A single arginine projected from a loop beside a binding surface otherwise made largely of acidic, aromatic and small nonpolar side chains. It belonged to the target, a cupin type-2 domain-containing protein from an Acidobacteriota bacterium, and the binder was an antibody Fv. All structures here were generated by modelling, and every effect on binding was predicted from them rather than measured.

Target sequence: MSAARLERWDPKDGPPTEKRMMGLMEAEGYEVAVYAYREGTAFPPHEHSQAKCDGVLEGVLRITVGSESWDLGAGDRLYLPAGARHSAQVVGAKTVVSLDGTRW

Starting binder: VH: QVQLQQPGAELVKPGTSMKLSCKASGYIDDAGYIHWVKQRPGQGLEWIGMIFPVLGTAKYNENFKSKATLTVDKSSSTAYMQFSSLTSEDSAVYYCVRRYEGGPDSPNLEFYWGQGTTLTVSS VL: DIVLTQSPASLAVSLGQRATISCRASESVRFMGKDQLHWYQQKPGQPPKLLIFRASNRASGIPVRFSGSGSRTDFTLTINPVEADDVATYYCHQLNKYSSTFGSGTKLEIK

Computed backbone of the complex, before any changes:
Amino acid sequence: MSAARLERWDPKDGPPTEKRMMGLMEAEGYEVAVYAYREGTAFPPHEHSQAKCDGVLEGVLRITVGSESWDLGAGDRLYLPAGARHSAQVVGAKTVVSLDGTRW
Amino acid sequence: QVQLQQPGAELVKPGTSMKLSCKASGYIDDAGYIHWVKQRPGQGLEWIGMIFPVLGTAKYNENFKSKATLTVDKSSSTAYMQFSSLTSEDSAVYYCVRRYEGGPDSPNLEFYWGQGTTLTVSS
Amino acid sequence: DIVLTQSPASLAVSLGQRATISCRASESVRFMGKDQLHWYQQKPGQPPKLLIFRASNRASGIPVRFSGSGSRTDFTLTINPVEADDVATYYCHQLNKYSSTFGSGTKLEIK
Repeated sequence: MSAARLERWDPKDGPPTEKRMMGLMEAEGYEVAVYAYREGTAFPPHEHSQAKCDGVLEGVLRITVGSESWDLGAGDRLYLPAGARHSAQVVGAKTVVSLDGTRW
Repeated sequence: QVQLQQPGAELVKPGTSMKLSCKASGYIDDAGYIHWVKQRPGQGLEWIGMIFPVLGTAKYNENFKSKATLTVDKSSSTAYMQFSSLTSEDSAVYYCVRRYEGGPDSPNLEFYWGQGTTLTVSS
Repeated sequence: DIVLTQSPASLAVSLGQRATISCRASESVRFMGKDQLHWYQQKPGQPPKLLIFRASNRASGIPVRFSGSGSRTDFTLTINPVEADDVATYYCHQLNKYSSTFGSGTKLEIK
């Protein structure tokens, strides 16, 4: 399952904000929750039965799927299909603000 | 582990403005929400609002929007609730509560309550 | 805003018996696939203490005689068996991404 798809924020939409990113993700059909991950937070490999969209508003979150990794910064969203096994970790000292989308 | 320190008591006169503090200690982070809760003597719990320290954004119970302003000073790990123009109706215990959830799949949800500040508004 | 209706407002239970406290939400408290309904115990002069989170998960250090059940709009806190130390007021609590509310509380007494 290497079908993960990264989308960068389009600067023409203005700066990425919680409201703008949440609105975009909700319009795409995701239920969205906001989390903060402190420095040193890591999530071991796992999978979900639902499709996911991992958005980042602040900080850097590294998501790994198989042998591929993406460092998500402000405005970045990584789309994971149902069943995609992945791991994640906070990169650097800045707290990550994550917009976690789940399509039910 | 985060702990919340609140002054034990405050005595103030009606019509004044003041700021209640809630100092987080322990490992530095701005990753949790800070909630504020009012409890009048012998009464139930009333949610005032919450602030997300990492973004500095706050949400309020409609009943408290004109009464309270929530802020945070990340450098001192201190959350504040500022009152506008106090009345005797504001006499209560005020709790700050840190909520932390380590992600959507976390098996744990942490709520840490301060010991509360007893505010007395009396002439 | 989600209104939480607790019942009863008070109850008296003999030591060793079962206490059952109900919390009904005006709309589903489900968010991100989980029921966001929590239970607290409060004794006079103390802050509330978390007993149960997300409907049925006991908080750290909470005895197994406290249990939670229910889903979406209808929730129950069960204390079995009731001990003298359980004299307190119990609150249900919900939190979503917009707001938080508390039930009006249930006072438990030993009869």

Numbering ran sequentially along each chain. Each trial was compared with the parent sequence, the best design up to that point.

## Trial 1: heavy-chain Gly102

The variant with alanine in place of heavy-chain Gly102 was predicted to engage the target more strongly. Both residues, in CDR-H3, only grazed target Tyr37 and Phe43. Elsewhere, the salt bridge to target Arg38 passed from heavy-chain Asp29 to Asp30, and heavy-chain Asp105 gained a hydrogen bond to target His46. Alanine restricts the backbone more than glycine and may have steadied the loop. This variant became the parent sequence.

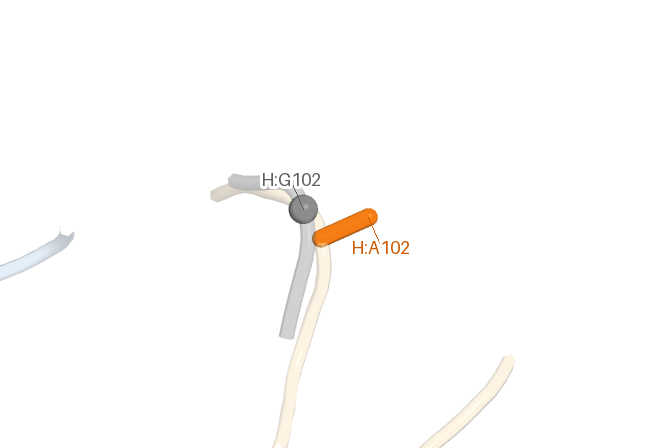
Alanine in place of heavy-chain Gly102, with the old side chain gray and the new one orange; target residues, blue in the close-ups, lay too far away to be drawn here. Only one of the repeated predictions is pictured each time, with dashes for its possible hydrogen bonds; the text counts only contacts that most of the models share.

## Trial 2: heavy-chain Tyr33

Introducing serine in place of heavy-chain Tyr33 lowered predicted binding. The CDR-H1 tyrosine had brushed target Glu18 and Val34, whereas serine made no lasting contact. The ring may have filled space or supported neighbouring loops. The mutation was dropped.

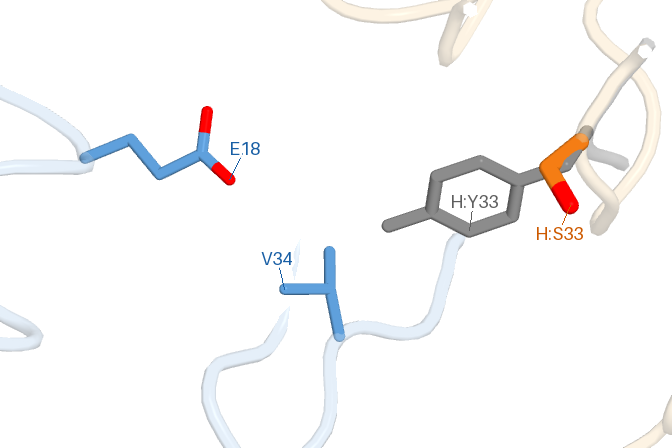
Serine in place of heavy-chain Tyr33, with target Glu18 and Val34.

## Trial 3: light-chain Met32

Phenylalanine in place of light-chain Met32 was modelled next, and it appeared to leave binding essentially unaffected. Both CDR-L1 residues lay against target Glu31, Val32 and Ala33 and made a backbone hydrogen bond to Glu31, although light-chain Phe31 lost its contact with that glutamate. Either large nonpolar side chain seemed to suit this strand. Methionine stayed.

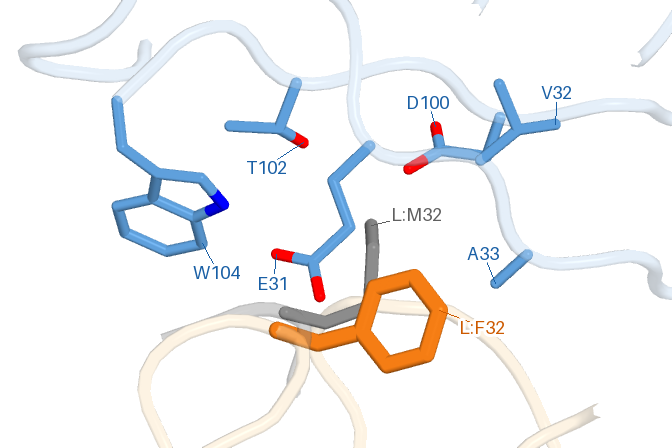
Phenylalanine in place of light-chain Met32, with target Glu31, Val32 and Ala33.

## Trial 4: light-chain Met32

Aspartate in place of light-chain Met32 was predicted to disfavor complex formation. The backbone hydrogen bond survived, but the packing along the strand disappeared, and the carboxylate sat near target Glu31 and Asp100. Repulsion and lost nonpolar contact probably outweighed a new hydrogen bond from light-chain Lys97 to the backbone of target Val32. The parent sequence was kept.

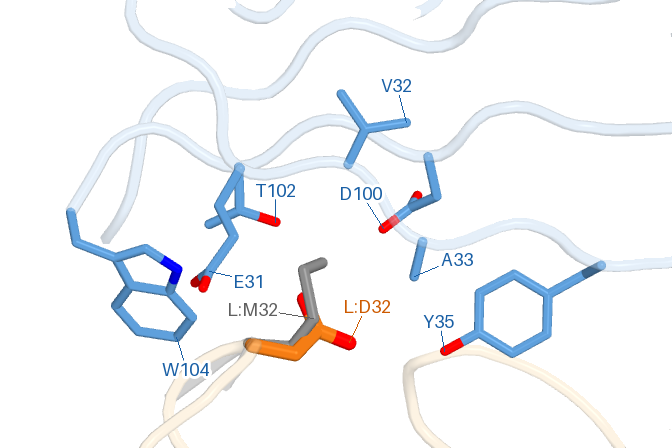
Aspartate in place of light-chain Met32, with target Glu31, Val32, Ala33 and Asp100.

## Trial 5: heavy-chain Leu55, Ala102 and Asp105

When the heavy chain received valine in place of Leu55, glycine in place of Ala102 and leucine in place of Asp105, computed affinity fell sharply. In CDR-H2, Leu55 had reached target Glu18, Leu57, Glu58 and Val97, while the shorter valine reached only Val97. Heavy-chain Leu105 exchanged the hydrogen bond to target His46 for packing against His46 and Phe43. Restoring glycine also undid the earlier favorable mutation, so the loss could not be assigned to one change. None was retained.

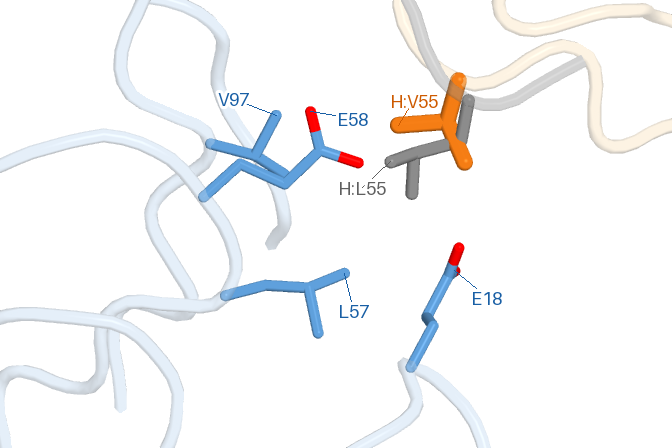
Valine in place of heavy-chain Leu55, with target Glu18, Leu57, Glu58 and Val97.

## Trial 6: heavy-chain Thr57, light-chain Asn57 and Asn96

Serine in place of heavy-chain Thr57, serine in place of light-chain Asn57 and threonine in place of light-chain Asn96 left the binder about as able to bind, by prediction. The heavy-chain serine preserved threonine's hydrogen bond to target Glu18, as another small hydroxyl side chain could. Neither light-chain position made steady target contact before or after. The parent sequence stood.

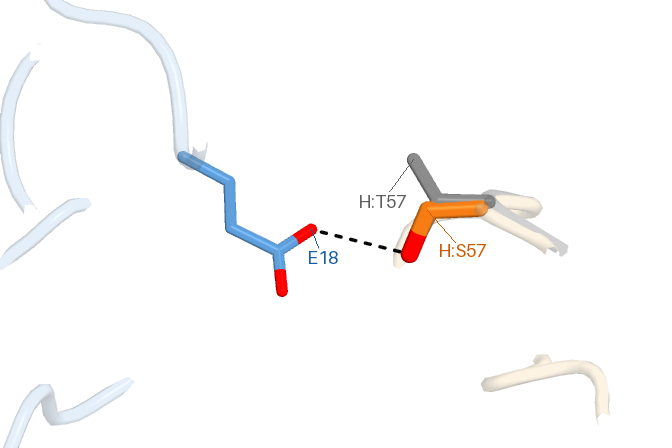
Serine in place of heavy-chain Thr57, with target Glu18.

## Trial 7: heavy-chain Leu55 and Pro104, light-chain Phe31

With histidine in place of heavy-chain Leu55, isoleucine in place of heavy-chain Pro104 and asparagine in place of light-chain Phe31, predicted engagement faded greatly. The variant could not be placed reliably on the target, so its contacts were unknown. In the parent sequence, the leucine had covered the patch around target Val97, the proline had met target Tyr35 and Asp100, and the phenylalanine had met target Glu31 and Ala33. Disturbing these separate areas together may have been too much. The set was discarded.

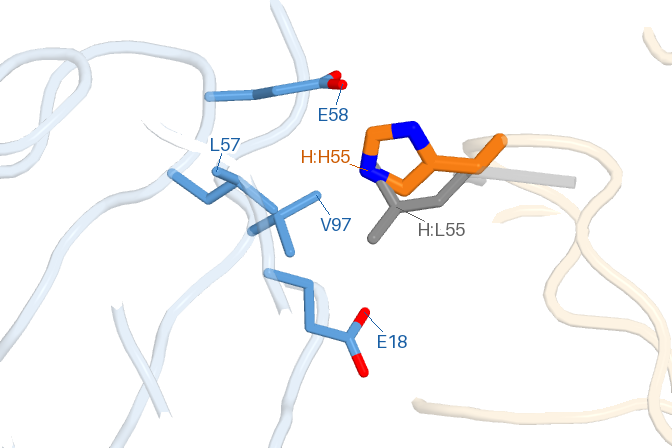
Histidine in place of heavy-chain Leu55, with target Glu18, Leu57, Glu58 and Val97.

## Trial 8: heavy-chain Gly103 and Pro104, light-chain Lys97

Introducing leucine in place of heavy-chain Gly103, isoleucine in place of heavy-chain Pro104 and alanine in place of light-chain Lys97 greatly lowered modelled binding. Both new CDR-H3 side chains leaned on target Phe43, and position 104 left target Tyr35 and Asp100 for Tyr37. The light-chain alanine lost lysine's salt bridge to target Glu26 and contact with Met22, although light-chain Tyr98 gained a hydrogen bond to Glu26. A reshaped loop and the missing charge could both have contributed. None was carried forward.

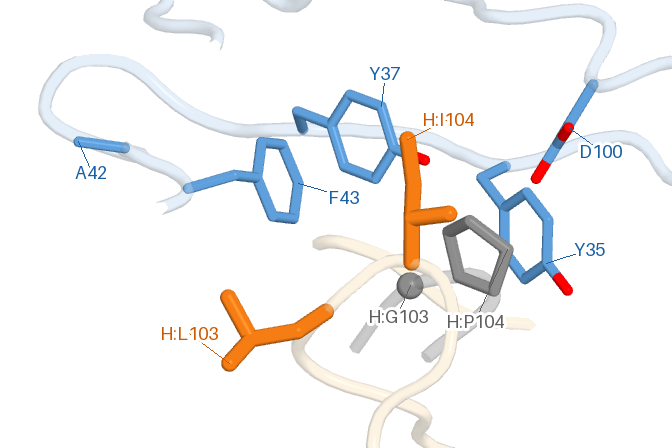
Isoleucine in place of heavy-chain Pro104 and leucine in place of heavy-chain Gly103, with target Tyr35, Tyr37, Phe43 and Asp100.

## Trial 9: heavy-chain Tyr33 and Phe52, light-chain Gly33

The next model had lysine in place of heavy-chain Tyr33, glutamate in place of heavy-chain Phe52 and glutamate in place of light-chain Gly33, and binding appeared impaired. Phe52 had rested on target Val34 and Ala36, but its replacement only skimmed Ala36, and the lysine only skimmed Val34. The light-chain glutamate gained contact with target Trp104. Charged groups probably suited the nonpolar strand poorly, though no mutation was isolated. The parent sequence remained.

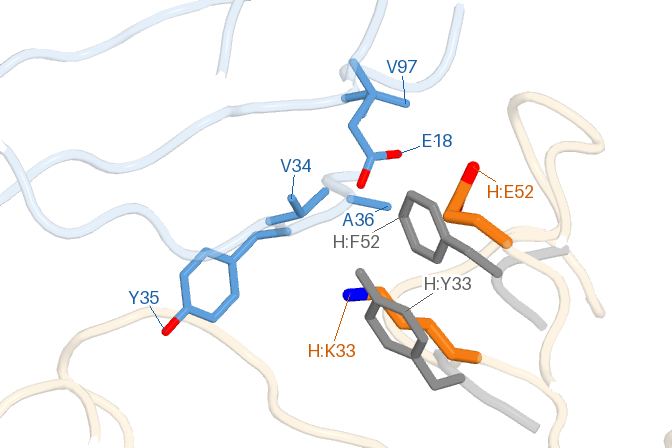
Glutamate in place of heavy-chain Phe52 and lysine in place of heavy-chain Tyr33, with target Glu18, Val34 and Ala36.

## Trial 10: heavy-chain Phe52

Histidine in place of heavy-chain Phe52 disfavored the predicted complex. The smaller, more polar ring left target Val34 and Ala36 for Val97. New hydrogen bonds, from heavy-chain Asp29 to target Thr95 and heavy-chain Tyr33 to target Glu18, apparently did not make up for the lost hydrophobic cover. Phenylalanine stayed.

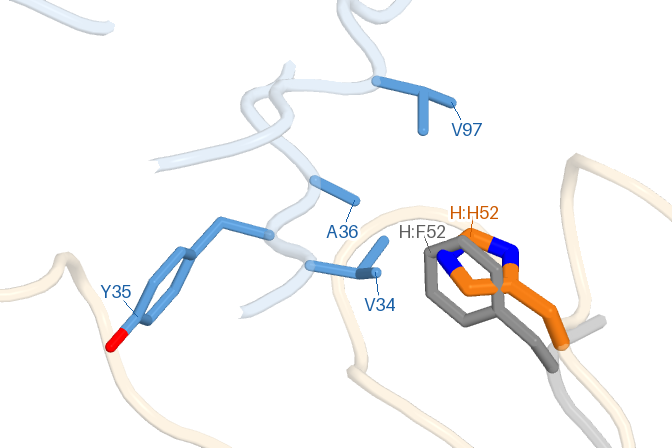
Histidine in place of heavy-chain Phe52, with target Val34, Ala36 and Val97.

## Trial 11: heavy-chain Asp30

When valine was put in place of heavy-chain Asp30, computed affinity held. The salt bridge to target Arg38 vanished, but valine still touched that arginine and added target Ala36. Heavy-chain Phe52 also gained contact with target Tyr35, and heavy-chain Asp105 a hydrogen bond to target His48. These gains may have offset the lost charge pair. Aspartate was kept.

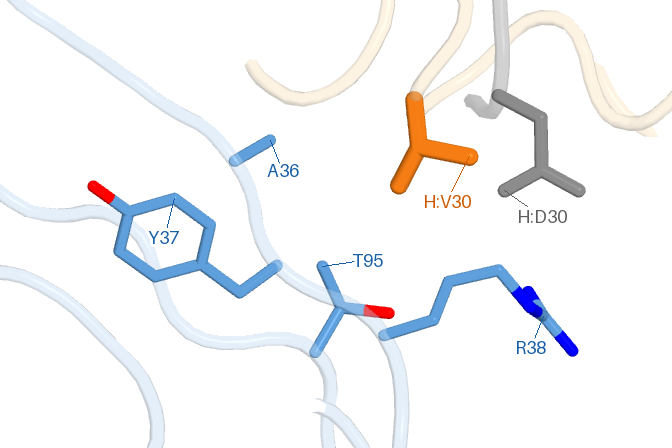
Valine in place of heavy-chain Asp30, with target Ala36 and Arg38.

## Trial 12: heavy-chain Leu55

Glutamate in place of heavy-chain Leu55 was expected to leave the binder far less able to bind. It abandoned target Leu57, Glu58 and Val97 for Thr17 and Glu18, hydrogen bonding to the Glu18 backbone while lying near its negative charge. Heavy-chain Asp30 lost target Arg38, and heavy-chain Val54 lost target Val97. A carboxylate on a nonpolar patch flanked by glutamates probably shifted the whole pose. The mutation was dropped.

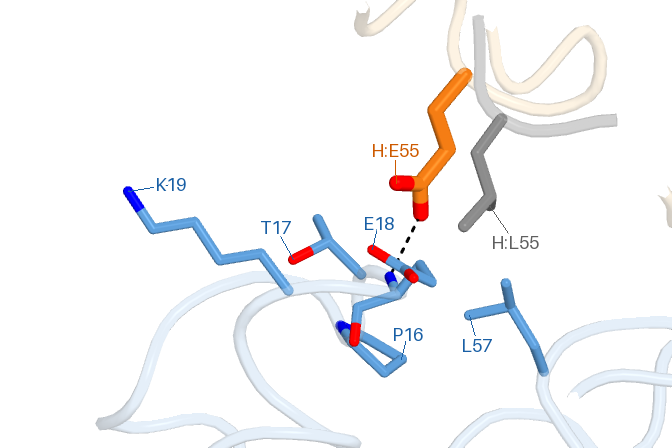
Glutamate in place of heavy-chain Leu55, with the old binder laid onto the new pose, near target Thr17, Glu18 and Leu57.

## Trial 13: heavy-chain Leu55

With isoleucine in place of heavy-chain Leu55, predicted engagement remained steady. Of leucine's target partners, isoleucine kept only Glu18, so the contacts did not explain the result. An uncharged, nonpolar side chain of this size may have mattered more than its exact partners. Leucine remained.

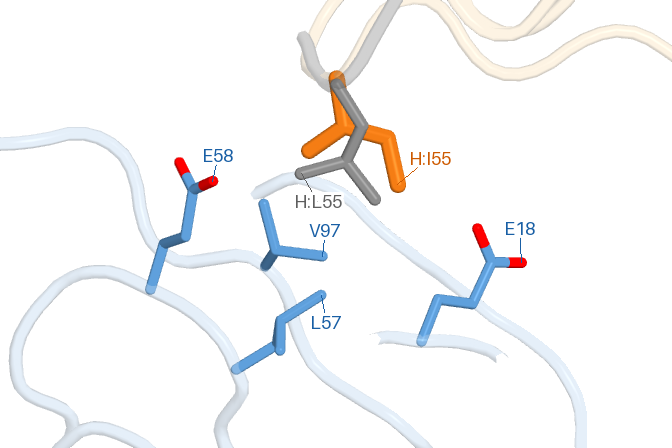
Isoleucine in place of heavy-chain Leu55, with target Glu18, Leu57, Glu58 and Val97.

## Trial 14: heavy-chain Glu101

Introducing lysine in place of heavy-chain Glu101 lowered predicted binding. Both CDR-H3 residues lay against target Tyr35, and light-chain Met32 lost contact with target Val32. These small differences explained little, though reversing the charge may have unsettled the loop. Glutamate was retained.

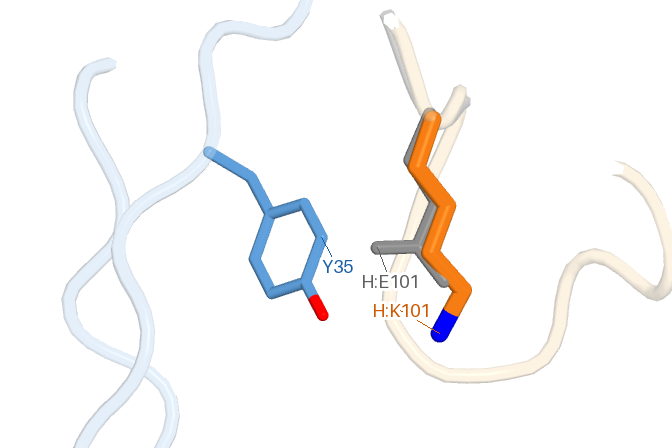
Lysine in place of heavy-chain Glu101, with target Tyr35.

## Trial 15: heavy-chain Ala31, light-chain Asn57 and Ser99

Valine in place of heavy-chain Ala31, serine in place of light-chain Asn57 and threonine in place of light-chain Ser99 were modelled together and appeared to enhance binding. None of these positions made steady target contact before or after. However, heavy-chain Asp29 gained contact with target Arg38 and a hydrogen bond to target Thr95. The effect was presumably indirect, perhaps through the shape of CDR-H1, and no single mutation could be credited. All three entered the parent sequence.

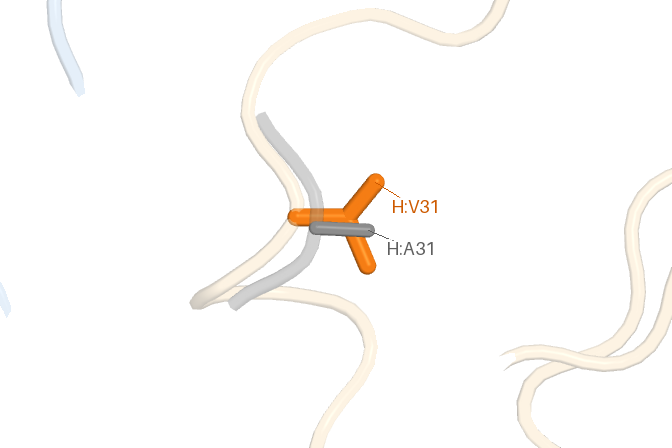
Valine in place of heavy-chain Ala31, with no target residue near enough to be drawn.

## Trial 16: heavy-chain Gly103

Valine in place of heavy-chain Gly103 was predicted to disfavor complex formation. Glycine had lightly touched target Tyr35 and Tyr37, whereas valine pressed against Phe43. Heavy-chain Asp29 lost target Arg38 and Thr95, and heavy-chain Phe52 lost target Ala36. The added bulk may have displaced the other loops. Glycine stayed.

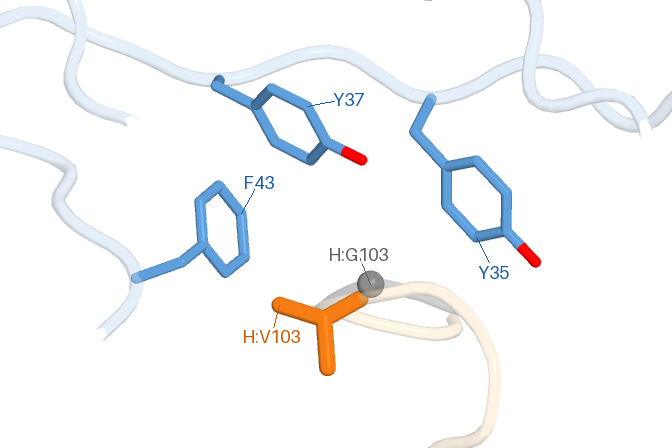
Valine in place of heavy-chain Gly103, with target Tyr35, Tyr37 and Phe43.

## Trial 17: heavy-chain Leu55 and Gly103, light-chain Gly33

When the binder received arginine in place of heavy-chain Leu55, alanine in place of heavy-chain Gly103 and tyrosine in place of light-chain Gly33, computed affinity fell. Arginine formed salt bridges with target Glu18 and Glu58 while still touching Leu57 and Val97. Alanine met target Phe43, and tyrosine met target Gln50 and Trp104. Yet heavy-chain Thr57 lost its hydrogen bond to target Glu18, and heavy-chain Asp29 again lost target Arg38 and Thr95. That echoed trial 16 and hinted at position 103, without isolating it. The set was not kept.

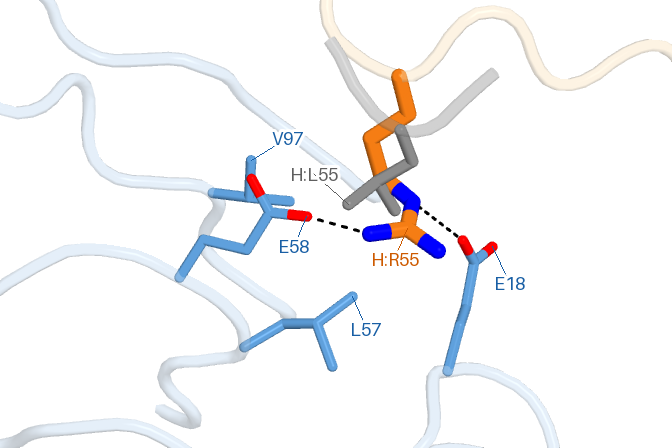
Arginine in place of heavy-chain Leu55, with target Glu18, Leu57, Glu58 and Val97.

## What the predictions favored

The best design came from trial 15 and was predicted to bind far better than the start, with a confidently modelled interface. It carried heavy-chain Val31 and Ala102 and light-chain Ser57 and Thr99.

Final binder: VH: QVQLQQPGAELVKPGTSMKLSCKASGYIDDVGYIHWVKQRPGQGLEWIGMIFPVLGTAKYNENFKSKATLTVDKSSSTAYMQFSSLTSEDSAVYYCVRRYEAGPDSPNLEFYWGQGTTLTVSS VL: DIVLTQSPASLAVSLGQRATISCRASESVRFMGKDQLHWYQQKPGQPPKLLIFRASSRASGIPVRFSGSGSRTDFTLTINPVEADDVATYYCHQLNKYTSTFGSGTKLEIK

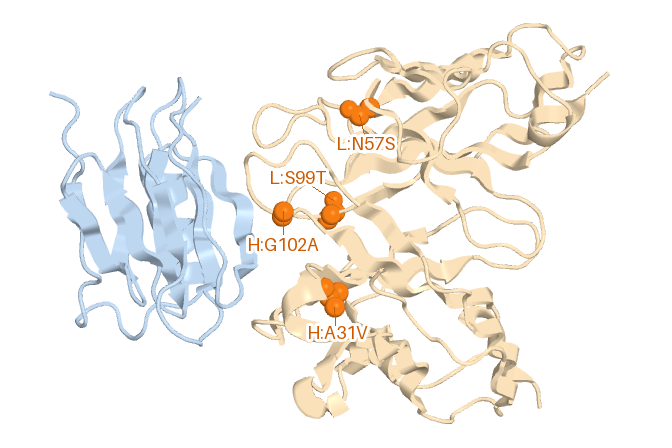
The final complex, with the target pale blue, the binder pale orange and the side chains that differed from the start shown as orange spheres.

The predictions favored nonpolar cover of the target's strands: phenylalanine at heavy-chain 52 over target Val34 and Ala36, leucine or isoleucine at heavy-chain 55 beside target Glu18, and methionine or phenylalanine at light-chain 32 along target Glu31 to Ala33. They also favored keeping heavy-chain Tyr33, Glu101 and Gly103, with Pro104 against target Tyr35, although the proline was only changed in combination.

Polar contacts surrounded this core. Heavy-chain Asp29 and Asp30 met target Thr95 and Arg38, though valine could replace Asp30. A hydroxyl at heavy-chain 57 served target Glu18, and light-chain Lys97 paired with target Glu26. The predicted gains came from small substitutions with little direct contact. The changes to avoid were acids at heavy-chain 55 or light-chain 32, near the target's own carboxylates, polar replacements for heavy-chain Phe52, and added bulk at heavy-chain 103.